Designing a nanobody against a DUF59 domain-containing protein

An arginine projects from a helix near the C-terminus of the target, a DUF59 domain-containing protein from Lactobacillales. It stands beside a tyrosine, in a site that also offers glutamates and hydrophobic side chains. Every structure and outcome described here is a computed prediction, and none has been measured.

Target sequence: MSDSLNELPTEQQIMNERILEQLELVIDPELGIDIVNLGLVYQVEYREQNIAYVLMTLTTPACPLADIIFDEVDKAVKSLEEVDEVELELSFYPPWQPDRMSRYARIALGFSG

Starting nanobody: QVQLVQSGGGLVQAGGSLRLSCAASVRIDHGYEFGWYRQAPGKQRELVADINSFGRIIYADSGKGRFTISRDNAKNTVYLQMNRLKPEDTAVYYCHAENVLEPYDEAWGQGTQVTVSS

Co-folded model of the target and the binder:
């Protein structure tokens, strides 16, 4: 049976969700909102050899808080026992735009939603 | 593309309760954020409640303390429980979903009329 609503999630799907949940704990220290809801996370992928891949961006290439955010990403994702290493890739393509923020983030920052 | 089908609603006397339902066509535990909105005649659509993929909730002041948003990931369904309804709550209620990793993957439900008589 191939109804997607009735299929059990794969191990990779389960782990991708858990990685994303940990990334919601990583708060942008200037905005006070997590990096997932700010739309900074482009992709997560649990890979062989217990590697968690994270593709993300920053609101600007010159973000002075980047190293803090990267360290918190590494710590948060490595809190999962199934993750031995985090491969963090930074990309500014496509450029981040405010419309990538979730509705939750727009409301929290006082934008009309 | 996610599709949303709403149910519930109807006519109720002031002080009454209704539960609105919004069923999604895909698994909703994969980074989807949901919201309930309403639009009264001649007014702009306004947020009522929002729930993110991890259960963090925001309520608009208009329904705070009376309305409860919830999600049942096993049923791929989001609910709005509306208690102590007032005539001012009369509106068409819409659910909205968006994927936080794929912003083009969003949808609105078809709308459900709620009418609260005095």
């Amino acid at each position: 049976m191939s109804d997607s609503l009735n299929e059990l999630p794969t191990e990779q799907q389960i782990m991708n969700e858990r990685i994303l949940e940990q990334l919601e704990l990583v708060i942008d220290p200037e905005l006070g909102i997590d990096i997932v809801n700010l739309g900074l996370v482009y992709q997560v992928e649990y890979r062989e050899q217990n590697i968690a891949y994270v593709l993300m961006t920053l609101t600007t290439p010159a973000c002075p808080l980047a190293d803090i955010i990267f360290d918190e990403v590494d710590k948060a994702v490595k809190s999962l026992e199934e993750v031995d290493e985090v491969e963090l890739e930074l990309s500014f393509y496509p450029p981040w735009q405010p419309d990538r923020m979730s509705r939750y983030a727009r409301i929290a920052l006082g934008f009309s939603g | 593309q996610v599709q949303l089908v709403q149910s519930g609603g109807g006519l109720v006397q002031a002080g009454g309760s209704l539960r609105l339902s919004c069923a999604a066509s895909v698994r909703i535990d994969h980074g989807y954020e949901f919201g309930w909105y309403r639009q009264a005649p001649g007014k702009q659509r306004e947020l009522v409640a929002d729930i993110n993929s991890f259960g963090r909730i925001i309520y608009a002041d208009s329904g705070k303390g009376r309305f409860t948003i919830s999600r049942d990931n096993a049923k791929n369904t989001v609910y709005l429980q509306m208690n102590r309804l007032k005539p001012e709550d009369t509106a068409v209620y819409y659910c909205h979903a968006e994927n936080v990793l794929e912003p083009y993957d969003e949808a609105w439900g078809q709308g459900t009329q709620v009418t609260v008589s005095s």

Residues are numbered sequentially along each chain, without an antibody numbering scheme. All substitutions are in the binder. Each round modifies the current lead, initially the starting nanobody, and is judged against it.

Round 1. Q: The binder's R56, in CDR2, rests against target Y104. What does R56L do? A: The modelled interface deteriorates, and the starting design stays. The variant cannot be placed reliably on the target, so there are no contacts to explain why leucine fares badly in this background.

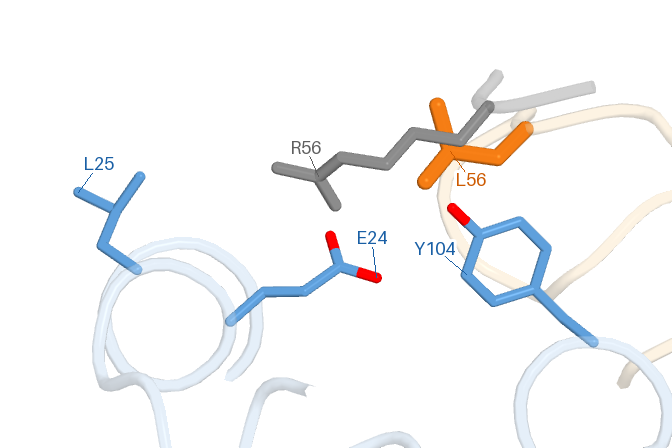
R56L near target E24, L25 and Y104, with the old side chain gray, the new one orange and target residues blue. In every panel, a dashed line is a polar contact in that particular model; only those that persist from model to model count as bonds in the text.

Round 2. Q: In CDR2, S53 hydrogen-bonds to target E24, and F54 lies against target E21 and E24. What follows from S53K with F54A? A: The modelled interface deteriorates, so neither is kept. No dependable binding arrangement emerges. Losing the serine's hydrogen bond or the ring's surface could be responsible, but the effects cannot be separated.

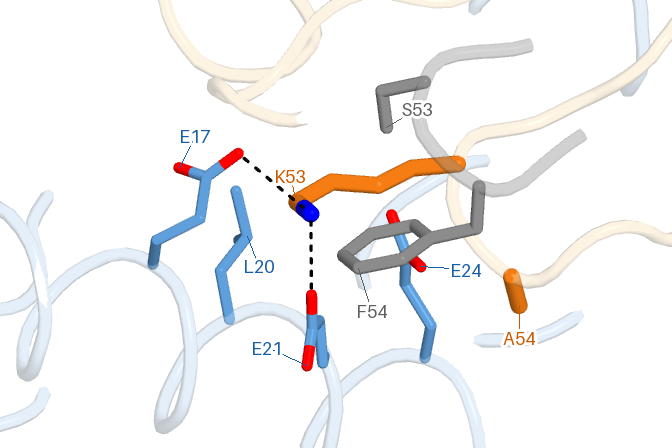
S53K and F54A beside target E17, L20, E21 and E24.

Round 3. Q: The binder's P103, in CDR3, only grazes target R100. How does P103K fare? A: The modelled interface improves, making this the current lead. Lysine lies along R100. Binder D50 and R56 gain salt bridges to target R103 and D34 respectively, while binder E33 loses its hydrogen bond to target S102. Longer reach and a freer backbone may outweigh the cost of bringing positive charges together.

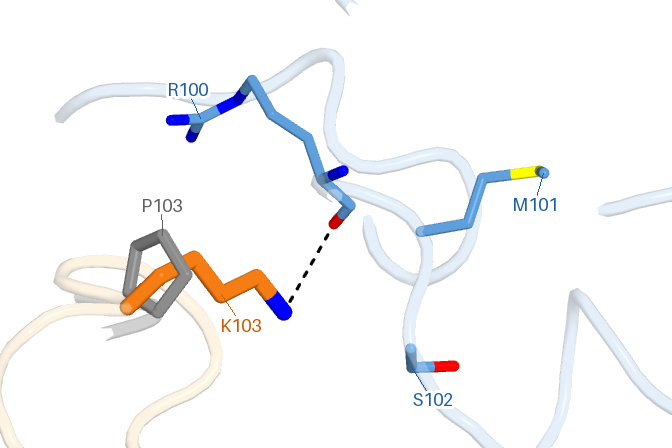
P103K with target R100, M101 and S102.

Round 4. Q: D29, in CDR1, presses against the similarly charged target E17, while D105, in CDR3, has no lasting target contact. What comes of D29L with D105L? A: Both carry forward, as the modelled interface improves. L29 just brushes E17, L105 makes no lasting contact, and binder E33 now packs against target S102. Relief of charge repulsion is a plausible cause, though neither substitution is tested alone.

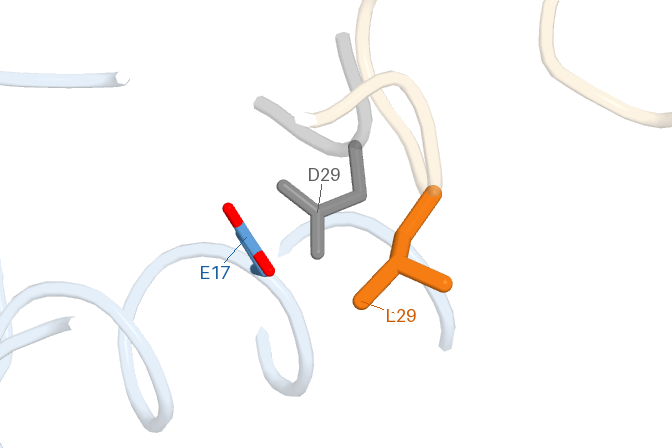
D29L next to target E17.

Round 5. Q: L101, in CDR3, sits against the target's hydrophobic L20 and V41. What is the effect of L101F? A: The modelled interface deteriorates, and leucine stays. Phenylalanine keeps those contacts and also reaches target Y42, so lost contact is not the explanation. A rigid ring may suit this patch less well than a branched aliphatic side chain.

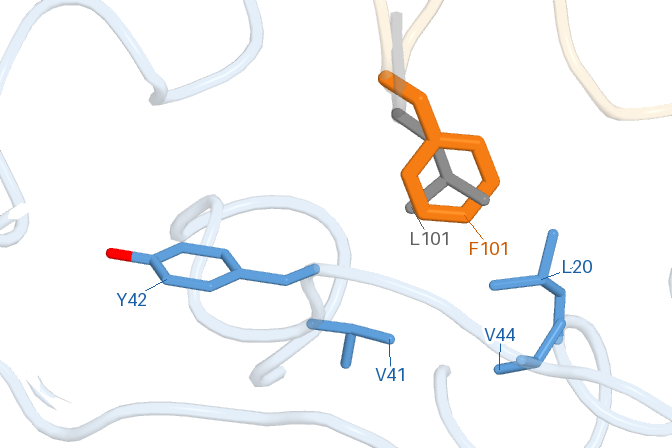
L101F among target L20, V41, Y42 and V44.

Round 6. Q: F34, in CDR1, skims target R103, and E98, in CDR3, forms a salt bridge with it. What happens with F34L and E98P? A: The modelled interface deteriorates sharply, and the pair is discarded. The variant has no trustworthy placement. Proline removes the negative charge and constrains the backbone, while leucine may disturb the nanobody's own packing, so either could be at fault.

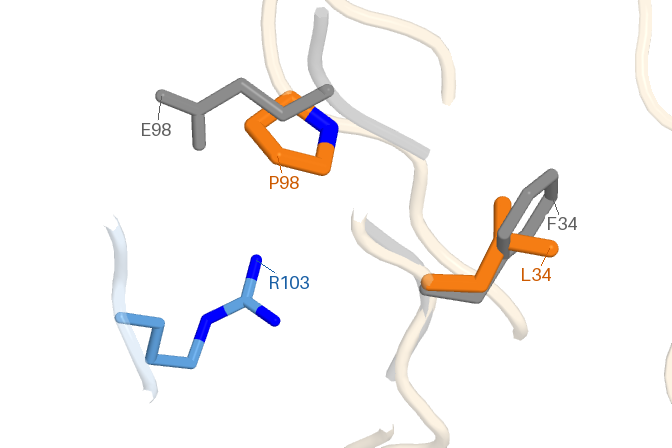
E98P and F34L near target R103, with the variant laid onto the earlier design's pose.

Round 7. Q: The ring of binder F54 now rests on target E24. What does F54N bring? A: The modelled interface improves, and N54 joins the current lead. Asparagine still touches E24. In CDR1, R27 gains contact with target E7, and I28 with target P9 and Q13. A small polar amide probably suits this acidic neighborhood better than a hydrophobic ring.

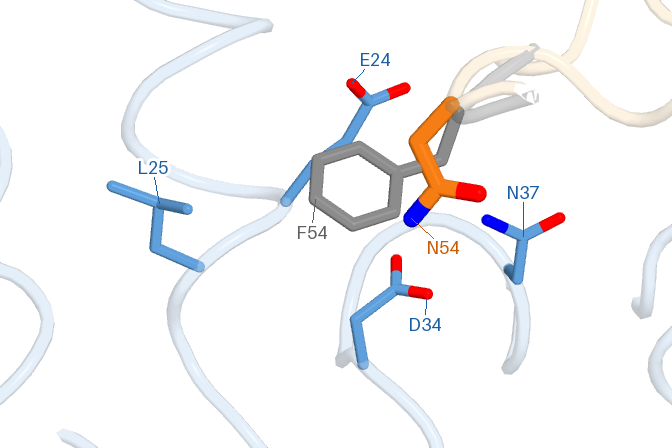
F54N with target E24, L25, D34 and N37.

Round 8. Q: D50, in CDR2, lies against target R103. How does D50S compare? A: With serine the modelled interface deteriorates, so aspartate remains. S50 has no persistent target contact. The CDR1 contacts gained in round 7 vanish, although binder R27 forms a salt bridge with target E17. The arginine likely favors the reach and negative charge of aspartate.

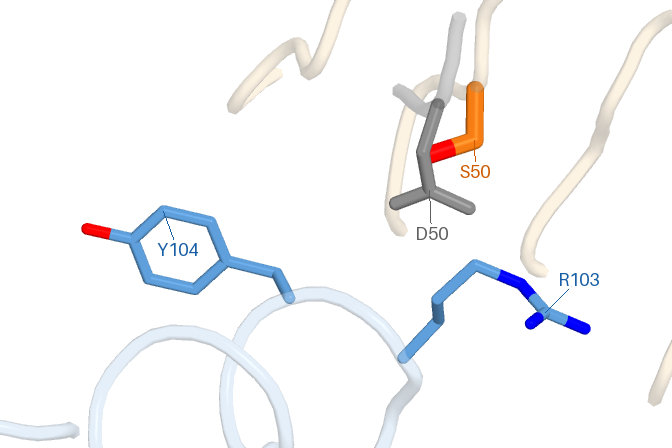
D50S facing target R103 and Y104.

Round 9. Q: In CDR2, N52 hydrogen-bonds to target N37 and touches both it and target Y104, which binder R56 also contacts. What results from N52T with R56L? A: The modelled interface improves greatly, giving a new current lead. T52 packs against N37 and Y104, and L56 against Y104. Binder N54 takes over hydrogen bonding to N37, while R27 leaves target E7. Compact threonine may let N54 settle as leucine covers the tyrosine ring. R56L alone was unfavorable in round 1, so its effect apparently depends on the surrounding sequence.

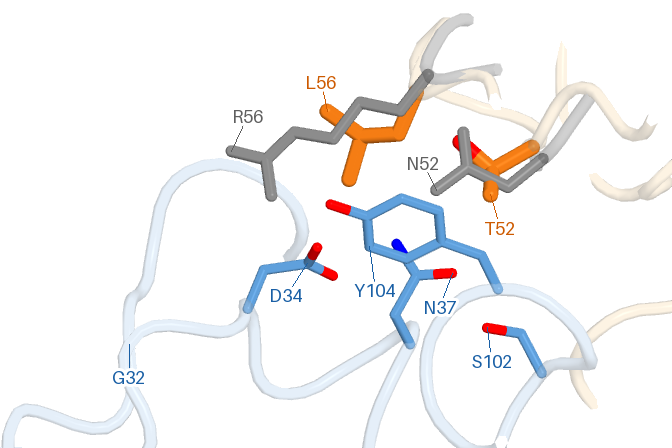
N52T and R56L with target D34, N37, S102 and Y104.

Round 10. Q: R27, in CDR1, is now in only faint contact with target P9. What does R27N do? A: The modelled interface is essentially unchanged, and the current lead stands. Asparagine sits more fully against P9, to no clear benefit, which suggests that this edge contributes little.

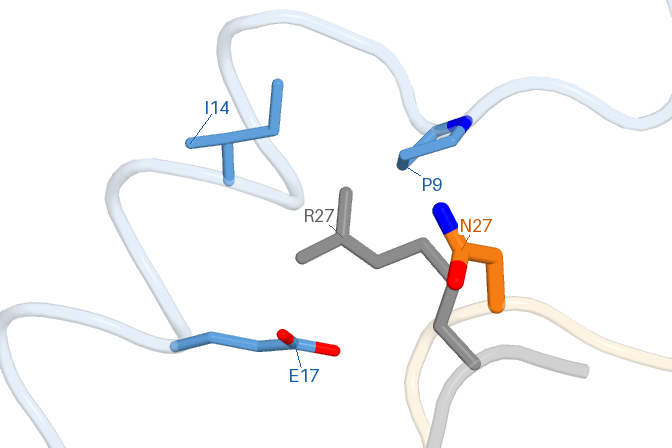
R27N near target P9, I14 and E17.

Round 11. Q: Y32, in CDR1, makes no regular target contact, while binder T52 meets target N37 and Y104. What follows from Y32W with T52I? A: The modelled interface deteriorates severely, and both are dropped. W32 makes no regular contact either, and I52 retains only Y104. Binder N54 loses its contact with target E24 and its hydrogen bonds to target D34 and N37. New contacts from binder R27 and L29 to target D3 and E17 do not compensate. Isoleucine may crowd CDR2, though tryptophan could share the blame.

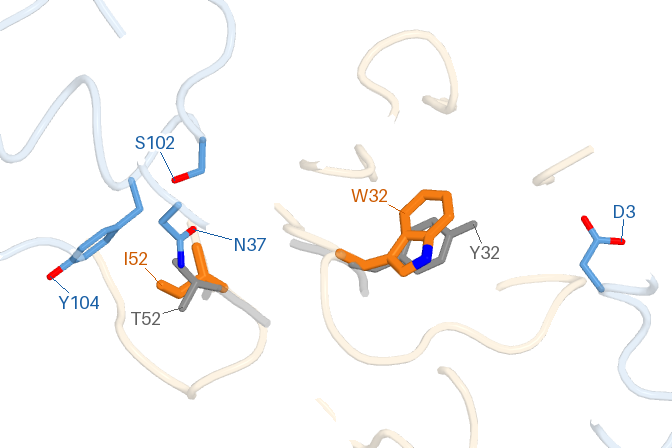
T52I and Y32W with target D3, N37, S102 and Y104.

Round 12. Q: With binder T52 still against target N37 and Y104, what about T52Y alone? A: Threonine stays, because the modelled interface deteriorates markedly. Tyrosine hydrogen-bonds to the backbone of target V36 and N37 and touches both, along with target S102, but gives up Y104. Binder N54 again loses its bonds to D34 and N37. The bulky ring probably displaces a better polar arrangement.

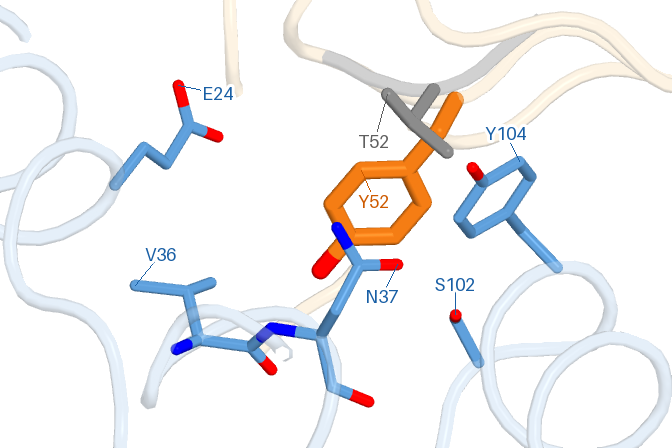
T52Y among target E24, V36, N37, S102 and Y104.

Round 13. Q: Binder Y32 lacks a stable target contact, and L101 covers target L20 and V41. What do Y32H and L101I yield? A: The modelled interface holds about level, and neither is adopted. H32 also lacks stable contact, while I101 adds target Y42 and V44 to leucine's partners. Binder L29 and H30 gain contact with target E17 and L20 respectively. The patch seems to tolerate another branched aliphatic residue, unless the two substitutions offset each other.

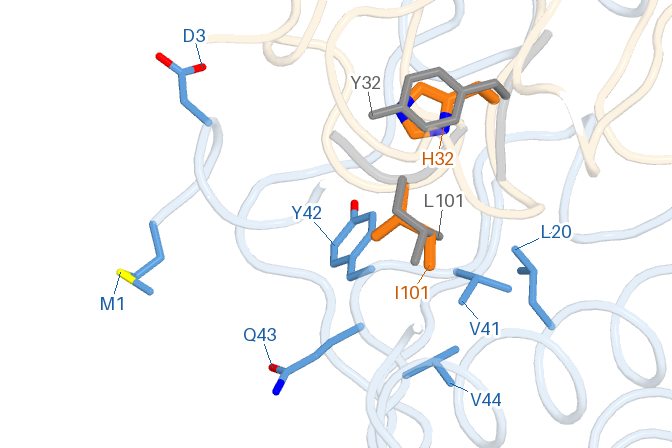
L101I and Y32H with target D3, L20, V41, Y42 and V44.

Round 14. Q: Binder T52 touches target N37 and Y104, and S53 hydrogen-bonds to target E24. How does T52Y fare together with S53D? A: The modelled interface deteriorates steeply, leaving the current lead in place. Y52 makes the same contacts as in round 12, and N54 loses the same bonds. D53 puts a negative charge beside E24, and binder H30 loses its hydrogen bond to that glutamate. Repulsion probably hurts, but tyrosine alone already causes a large decline.

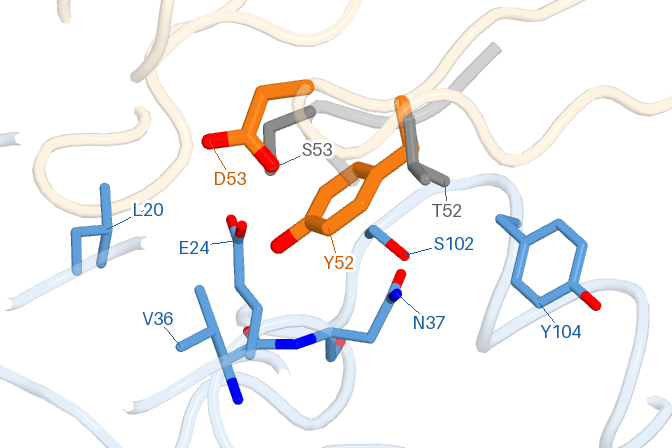
T52Y and S53D with target E24, V36, N37, S102 and Y104.

Round 15. Q: E33, in CDR1, touches target S102 and R103 and hydrogen-bonds to the backbone of target R103 and Y104. N99, in CDR3, has no consistent target contact. What comes of E33Y with N99H? A: The modelled interface deteriorates, and the pair is set aside. Y33 keeps only S102, and H99 finds no consistent partner. Binder Y37 stops packing against R103, while R27 regains target E7. Glutamate likely caps the backbone NH groups at the start of this helix in a way tyrosine cannot, although N99H may also matter.

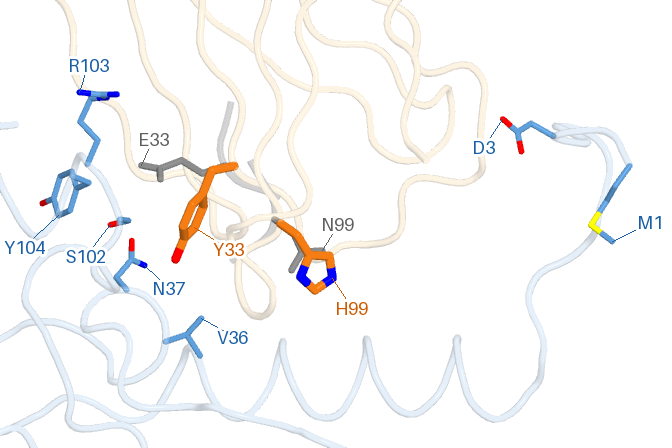
E33Y and N99H with target V36, N37, S102, R103 and Y104.

Round 16. Q: Binder R27 grazes target P9, while N54 touches target E24 and hydrogen-bonds to target D34 and N37. What do R27K and N54H do? A: Neither is retained, since the modelled interface deteriorates. K27 brushes target E7 and P9, and H54 keeps E24 but forms neither hydrogen bond. Binder T52 loses contact with N37, and binder K103 loses its hydrogen bond to the backbone of target R100. Given the tolerance at position 27 in round 10, histidine is the likelier cause.

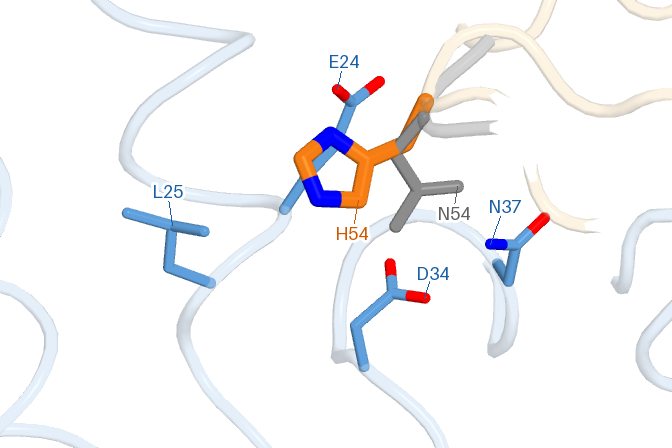
N54H with target E24, L25, D34 and N37.

The best design overall comes from round 9 and carries D29L, N52T, F54N, R56L, P103K and D105L. Its interface is predicted with confidence and is greatly improved over the start.

Final nanobody: QVQLVQSGGGLVQAGGSLRLSCAASVRILHGYEFGWYRQAPGKQRELVADITSNGLIIYADSGKGRFTISRDNAKNTVYLQMNRLKPEDTAVYYCHAENVLEKYLEAWGQGTQVTVSS

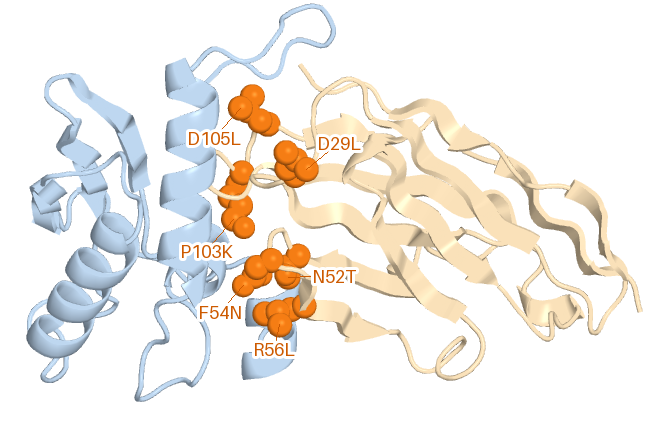
The final complex, with the target pale blue, the binder pale orange and the side chains that differ from the start as orange spheres.

Around target R103, the predictions favor acidic residues at binder positions 33 and 50, with E33 bonding to the helix backbone and framework Y37 and L47 flanking the arginine. Beside target Y104, they favor compact T52 together with hydrophobic L56, backed by I58, which also meets target I107. Target E24, D34 and N37 suit uncharged hydrogen-bonding partners: S53 and H30 for the glutamate, and N54 for the other two. In CDR3, V100 covers target V36, leucine or possibly isoleucine at 101 fits target L20 and V41, and lysine at 103 reaches target R100.

The predictions disfavor bulk at 52, rings at 54 and 101, and removal of the aspartate at 50. Paired substitutions also suggest preserving F34 and E98 and keeping acidic side chains away from target E17 and E24. Above all, they favor an intact polar network around CDR2 over extra contacts that disrupt it.